Designing a minibinder against a Geomicrobium response regulator aspartate phosphatase

The surface our binder covers is a mostly helical patch of leucine, methionine and aromatic side chains, bordered by charged residues. It belongs to a response regulator aspartate phosphatase from an unclassified Geomicrobium, and the sequence shown may be one domain of that protein. All structures and binding effects here are computed, not measured, and may be mistaken.

Target sequence: MAFDRKIIRKLGKWCQSVQNEDVERADGEQRDVEHMLRHCKLTDEAKQYYEIIRFKHDMIKNDLLQNTLLKEKPQRDAMEETSEALDFLYHYMEGNLNYEERNYHASLLHYQTAKLYMKNIRGKKRAALFLQLGENLLKLGQVNLAKTQFNEALHISFGAYDQQNEYKRSQNMLASIQEPKSSPPVYESLLSRSLKRARSTQTNKQPFAFRNGYQYSPLK

Starting binder, 68 residues: DDDDDDDDEEEREVRRQMRKLRAALQGGDVAKAVEALADIVFESGSIDESRAAFREVARAVPKKYSRS

Modelled complex:
């Protein structure tokens, strides 16, 4: 099956814009990709990659909007932690509802939005979010991304006295995932090729990491 | 309302957390109300119970980004 080099290159530019957190450029690149999709069809592998990029793009837009709103309002530090916790709980609950209703794309968006409010969320709640993200990604067939979430939950809960259940659940989920011989190497291959082409016309960015400290640790 | 006089420890815990939540809201202690809400969401409450508790807290936080 032949790939359309033009759409793959545009996917790479879009991914790079998202990795750079350049929301304005990412919006433009997304529009270009979606316009092209009216005239051509993605392979199943490229479609999975498109969904991942779109999801991460939406997450960055939500983070930017939140930061803009905070800058435009008078600061009330005494209420900031409470408001952030409430926003976290809202999106976690809406994620759970949509997951139960089998609306796995909507649930994933809610769980990722909950991550934006995780700054002052500690312990079991952080690990629980990553566990739900991982299970959600499994429902969407994103095995490698799910492993990333389960490894993060494992890391958060490791050695934590009050998180033994989260640790055990993380281990069980990782053990239940089949060996990566069926991993989606094609989408990472498409991503690598797209990022290499985009980088040869632009400056250096890491091909697989959206954020060095954030995306690096949960590779398995 | 739930007239089920149940032996379910989780339902008893939800009712206890709801009393804490409402008492905190009456006292103006929104942070304490959010703590009780979190316990319902993560420990004891069903999805429906959690959403009902959330709506009570959200009404007490009048100009926020609670993403209602």

The binder meets the target mainly through its second and third helices. Each mutant is built on the current lead, the best design so far, and compared with it. Mutations are always in the binder, and target residues are identified as such.

1. Relative to the starting design, tyrosines in place of Val41 and Ser50 are predicted to give far worse binding. Val41 lies against target Leu89, Tyr92 and Met93, and Ser50 touches the same methionine. The mutant cannot be placed reliably, which suggests that two large rings do not fit here.

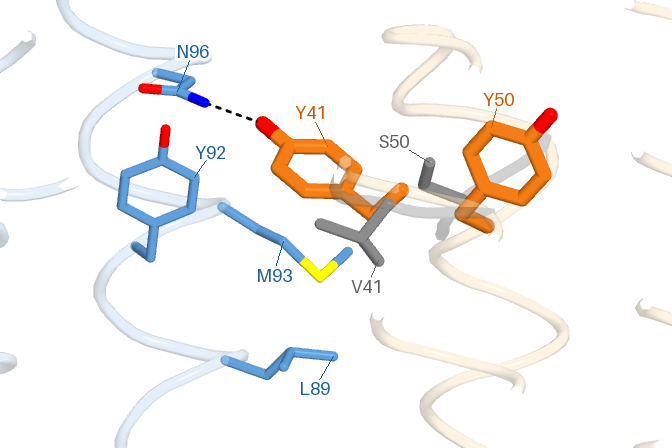
Tyrosines in place of Val41 and Ser50, with old side chains gray, new ones orange, and target Leu89, Tyr92, Met93 and Asn96 blue. Here and below, any dashes link polar atoms that lie close in one sampled model; the text counts only contacts that most of the models share.

2. With proline in place of Glu43, glutamine in place of Arg51 and leucine in place of Phe54, the modelled complex shows greatly impaired binding. Glu43 and Arg51 form salt bridges with target Lys124 and Glu94, while Phe54 covers target Leu86, Tyr90 and Met93. No dependable arrangement remains. Lost charges, a lost ring and a proline within a helix could all contribute.

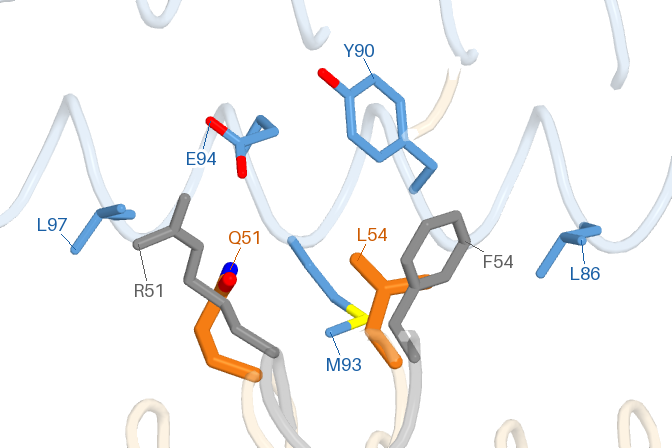
Leucine in place of Phe54 and glutamine in place of Arg51, with target Leu86, Tyr90, Met93 and Glu94.

3. Serine in place of Gly45, histidine in place of Ile47 and lysine in place of Tyr65 are expected to leave the binder holding the target more tightly. His47 keeps isoleucine's contacts with target Asn96 and Leu97 and adds a hydrogen bond to target Glu100, plausibly suiting this polar edge. Neither new loop residue makes steady contact, but binder Ala38 and Asp39 now engage target Lys125. All three mutations are carried forward.

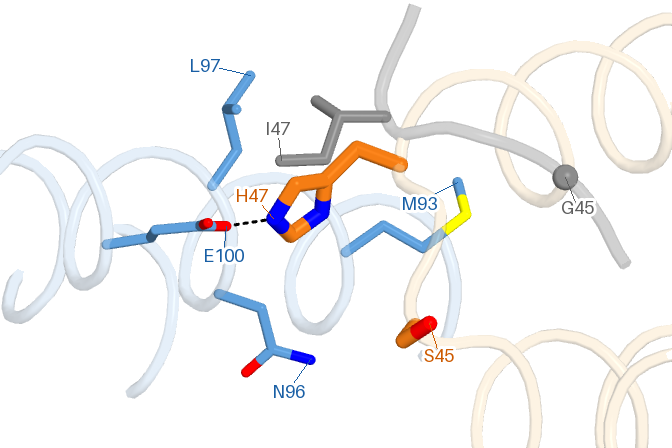
Histidine in place of Ile47 and serine in place of Gly45, with target Asn96, Leu97 and Glu100.

4. The binder receives threonine in place of Val34, phenylalanine in place of Leu37 and valine in place of Ser50. What follows is a large predicted impairment. The original residues meet target Thr82, Leu86, Leu89 and Met93, whereas the mutant has no trustworthy placement. Crowding at position 37 or 50 is one possible cause.

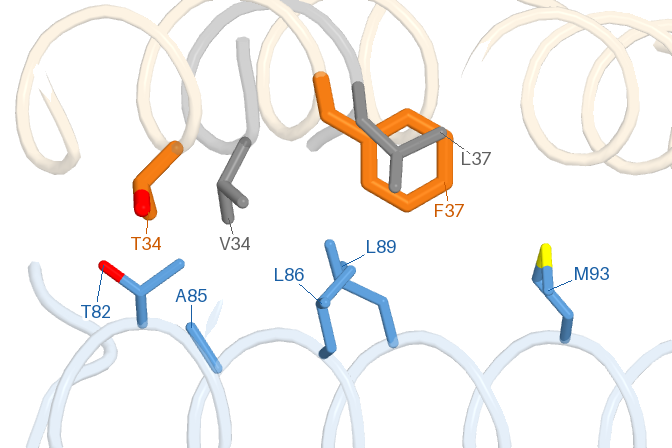
Threonine in place of Val34 and phenylalanine in place of Leu37, overlaid on the earlier pose, with target Thr82, Leu86 and Leu89.

5. With methionine in place of Ala38 and serine in place of Phe42, binding is computed to be far looser than in the current lead. Met38 adds contact with target Ile121. However, Phe42 nestles among target Phe88, Tyr92, Lys125 and Ala128, and serine only grazes that lysine. Losing the ring probably outweighs the added contact.

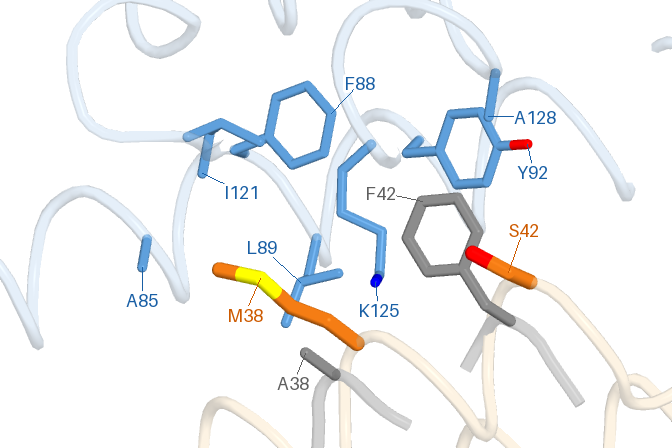
Methionine in place of Ala38 and serine in place of Phe42, with target Phe88, Tyr92, Ile121 and Lys125.

6. Introduce methionine in place of Ala38 and glutamate in place of Asp39, and you get a predicted improvement in binding. Met38 keeps alanine's contacts with target Leu89 and Lys125 and extends to target Phe88 and Ile121. Glu39 preserves the salt bridge to target Lys125. With binder Phe42 present, the flexible methionine seems to fill spare hydrophobic space, though glutamate may also help. Both are kept.

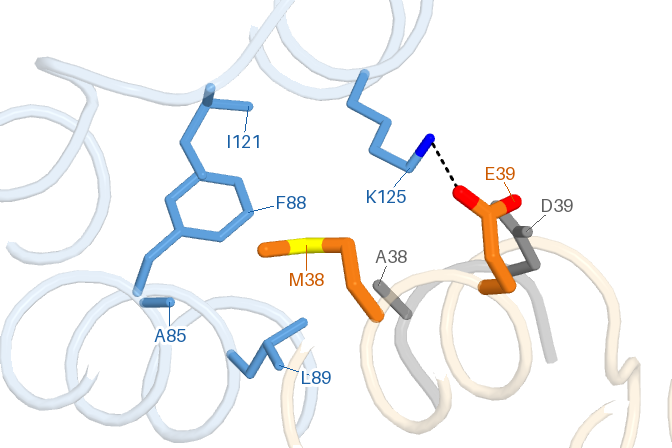
Methionine in place of Ala38 and glutamate in place of Asp39, with target Phe88, Leu89, Ile121 and Lys125.

7. Relative to the current lead, a mutant with threonine in place of Val34, methionine in place of Ser50 and valine in place of Lys64 is predicted to bind far worse. Thr34 still meets target Thr82 and Leu86, Met50 rests more fully on target Met93, and position 64 remains unengaged. These contacts do not explain the loss.

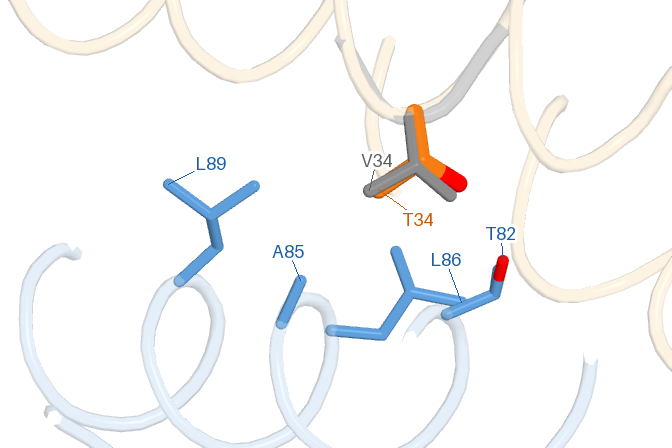
Threonine in place of Val34, with target Thr82, Ala85, Leu86 and Leu89.

8. With leucine in place of Arg51 and threonine in place of Ser68, the modelled complex shows impaired binding. The salt bridge from Arg51 to target Glu94 disappears, leucine only brushes target Met93, and the binder shifts. Position 68 has no steady contact either way, so the lost charge pair is the likelier cause.

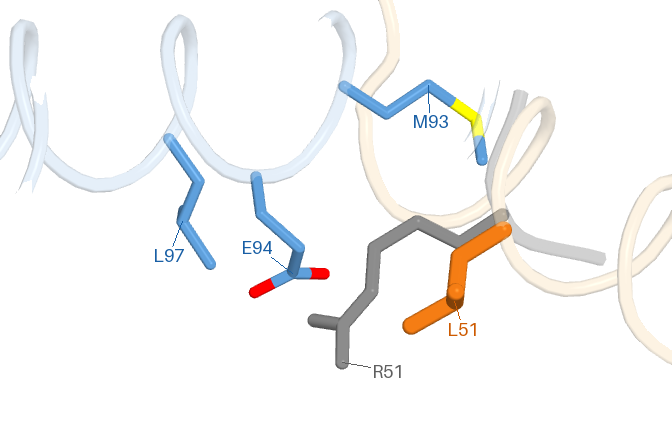
Leucine in place of Arg51, with target Met93, Glu94 and Leu97.

9. Arginine in place of Glu39, leucine in place of Phe42 and asparagine in place of Ser66 are expected to leave the binder holding much less tightly. Arginine cannot pair with the likewise positive target Lys125. Leucine retains target Tyr92 and Lys125 but loses target Phe88 and Ala128. Either change could matter, and binder His47 also loses its hydrogen bond. Position 66 stays unengaged.

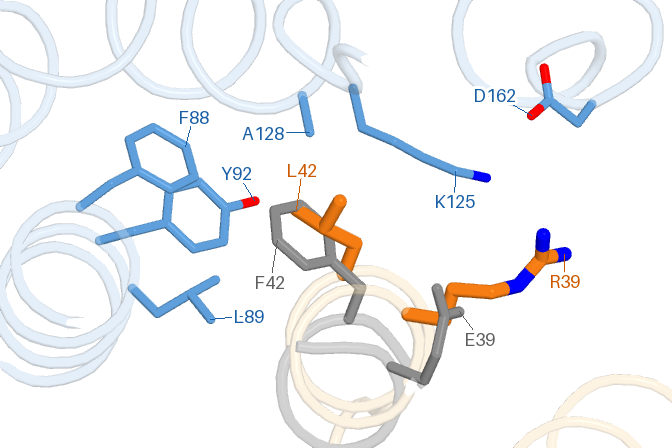
Leucine in place of Phe42 and arginine in place of Glu39, with target Phe88, Tyr92, Lys125 and Ala128.

10. The binder takes aspartate in place of Leu37 and glutamine in place of Lys64. The predicted result is severe impairment. Leu37 lies against target Leu89, while Lys64 has no steady partner. The mutant finds no convincing position, probably because burying a carboxylate against leucine is costly.

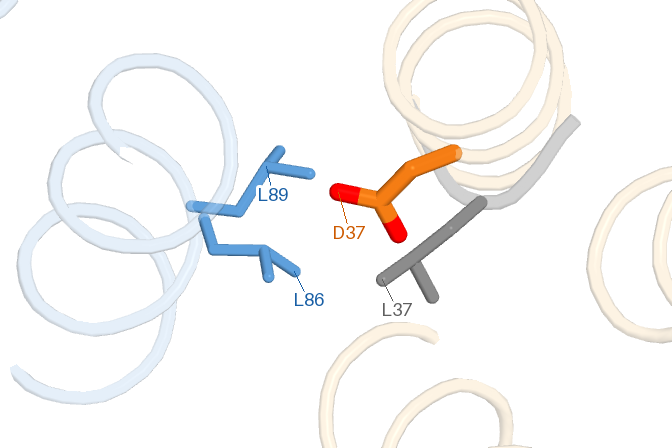
Aspartate in place of Leu37, overlaid on the earlier pose, with target Leu86 and Leu89.

11. With tyrosine in place of Val34, methionine in place of Arg51 and serine in place of Arg67, computed binding is far looser than the current lead's. The binder shifts, with Tyr34 leaving target Thr82 and hydrogen bonding to the backbone of target Ala85, and Met51 meeting target Tyr90 and Met93. These gains apparently cannot offset losing salt bridges to target Glu94 and Asp87 and the hydrogen bond to target Glu100.

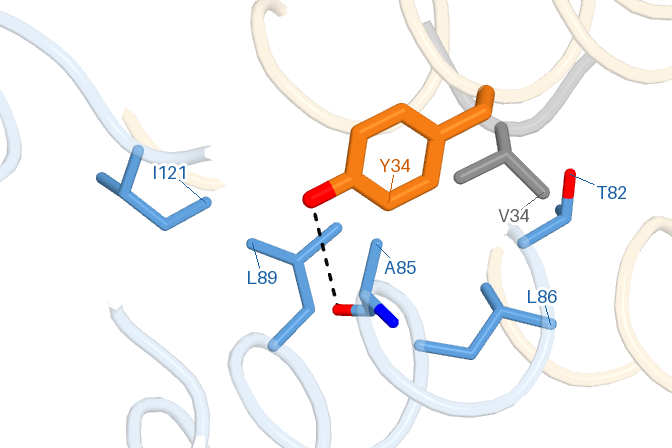
Tyrosine in place of Val34, with target Thr82, Ala85, Leu86 and Leu89.

12. Introduce glutamine in place of Asp6 and threonines in place of Val34 and Glu43, and predicted binding improves. Thr34, similar in shape to valine, keeps target Thr82 and Leu86. Position 43 gives up a glancing contact with target Lys124, position 6 has no steady partner, and binder Val57 gains target Leu86. The contacts offer no clear explanation. All three mutations are carried forward.

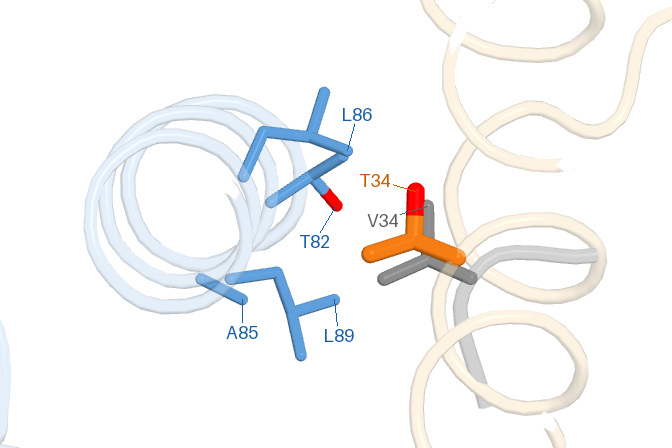
Threonine in place of Val34, with target Thr82, Ala85, Leu86 and Leu89.

13. Tyrosines in place of Glu39 and Phe54, with isoleucine in place of Val61, are expected to leave binding much weaker. Ile61 settles against target Met79 and Leu86, but the binder moves, the salt bridge to target Lys125 goes, and the ring at 54 loses target Leu89. The missing charge or a hydroxyl in hydrophobic surroundings may be responsible.

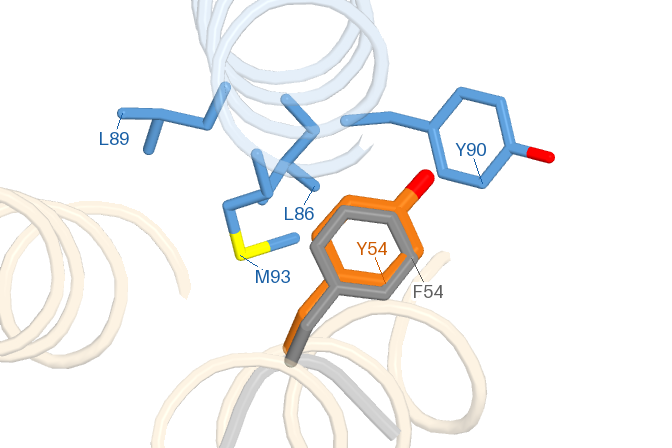
Tyrosine in place of Phe54, with target Leu86, Leu89, Tyr90 and Met93.

14. The binder receives isoleucine in place of Leu25, lysine in place of Ser50 and histidine in place of Phe54. A large predicted impairment follows. The binder shifts, and His54 abandons target Leu86, Leu89 and Tyr90 while hydrogen bonding to target Glu94. Lys50, like serine, only skims target Met93, and position 25 stays unengaged. A polar ring seems a poor substitute on this hydrophobic patch.

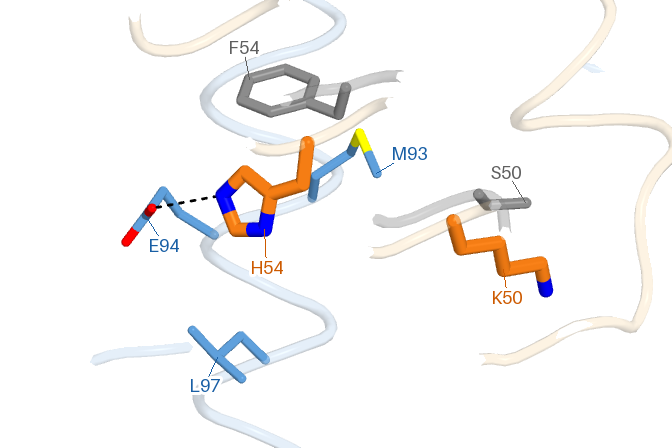
Histidine in place of Phe54 and lysine in place of Ser50, with the old binder overlaid on the new pose beside target Met93, Glu94 and Leu97.

15. With alanine in place of Arg15 and valine in place of Lys64, predicted binding is about on par with the current lead, which is retained. Neither position steadily touches the target before or after, although the binder shifts. Since Val64 is tolerated here and Thr34 in mutant 12, Met50 becomes the main suspect in mutant 7.

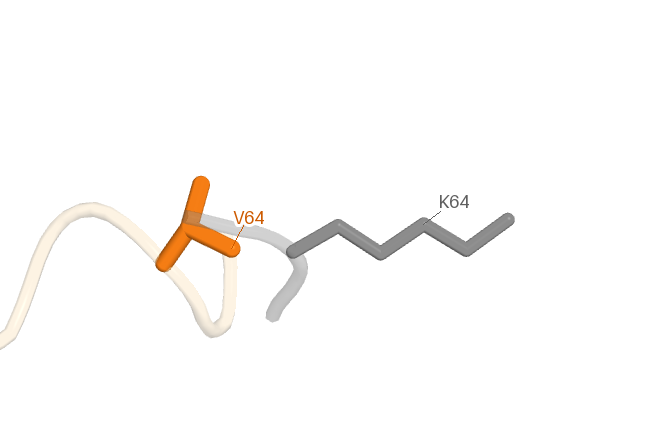
Valine in place of Lys64, with the old binder overlaid on the new pose and no target residue near enough to draw.

16. Introduce lysine in place of Ala31 and glutamates in place of Phe42 and Arg51, and you get a steep predicted decline in binding. Ala31 only grazes target Thr82, but the glutamates replace the ring beside target Phe88 and Tyr92 and reverse the charge facing target Glu94. Either could explain why no reliable complex emerges.

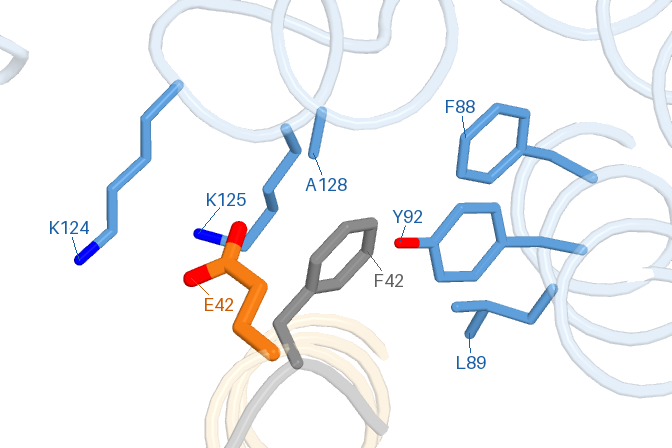
Glutamate in place of Phe42, overlaid on the earlier pose, with target Phe88, Tyr92, Lys125 and Ala128.

17. Relative to the current lead, a mutant with tryptophan in place of Leu37, leucine in place of Phe54 and proline in place of Val61 is predicted to bind far worse. Trp37 spreads from target Leu89 onto target Leu86 and Met93, Leu54 leaves that patch for target Phe55, and Pro61 makes no steady contact. The bulky tryptophan may displace the binder, which also loses its salt bridge to target Glu94.

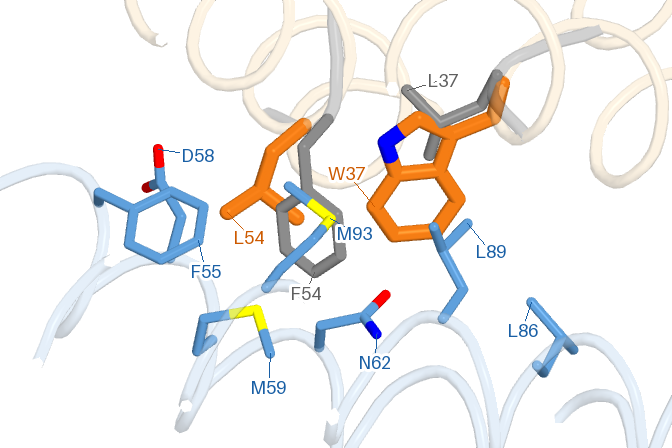
Leucine in place of Phe54 and tryptophan in place of Leu37, with the old binder overlaid on the new pose beside target Phe55, Leu86, Leu89 and Met93.

The best design overall is mutant 12, predicted to bind far better than the start. It carries Gln6, Thr34, Met38, Glu39, Thr43, Ser45, His47 and Lys65.

Final binder: DDDDDQDDEEEREVRRQMRKLRAALQGGDVAKATEALMEIVFTSSSHDESRAAFREVARAVPKKKSRS

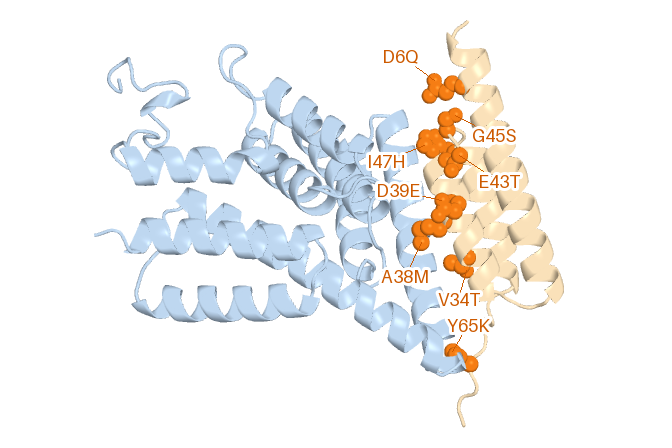
The final complex, with the target pale blue, the binder pale orange and side chains that differ from the start as orange spheres.

For this target, the predictions favor a closely fitted hydrophobic centre. Binder Phe42 sits against target Phe88 and Tyr92, and binder Phe54 spans target Leu86, Leu89, Tyr90 and Met93. Aliphatic side chains at binder positions 37, 41 and 57 complete the patch, with a small branched residue at 34 and a methionine at 38 reaching target Ile121. Around the edge, they favor complementary polar groups: an acid at 39 for target Lys125, histidine at 47 for target Glu100, and arginine at 51 for target Glu94.

The predictions disfavor replacing either binder phenylalanine, removing those salt bridges, putting charge at 37, adding rings at 34, 37 or 41, or enlarging binder Ser50. Because every mutant combines mutations, these preferences are inferences. Several losing mutants do gain contacts, so weigh each new contact against those it displaces.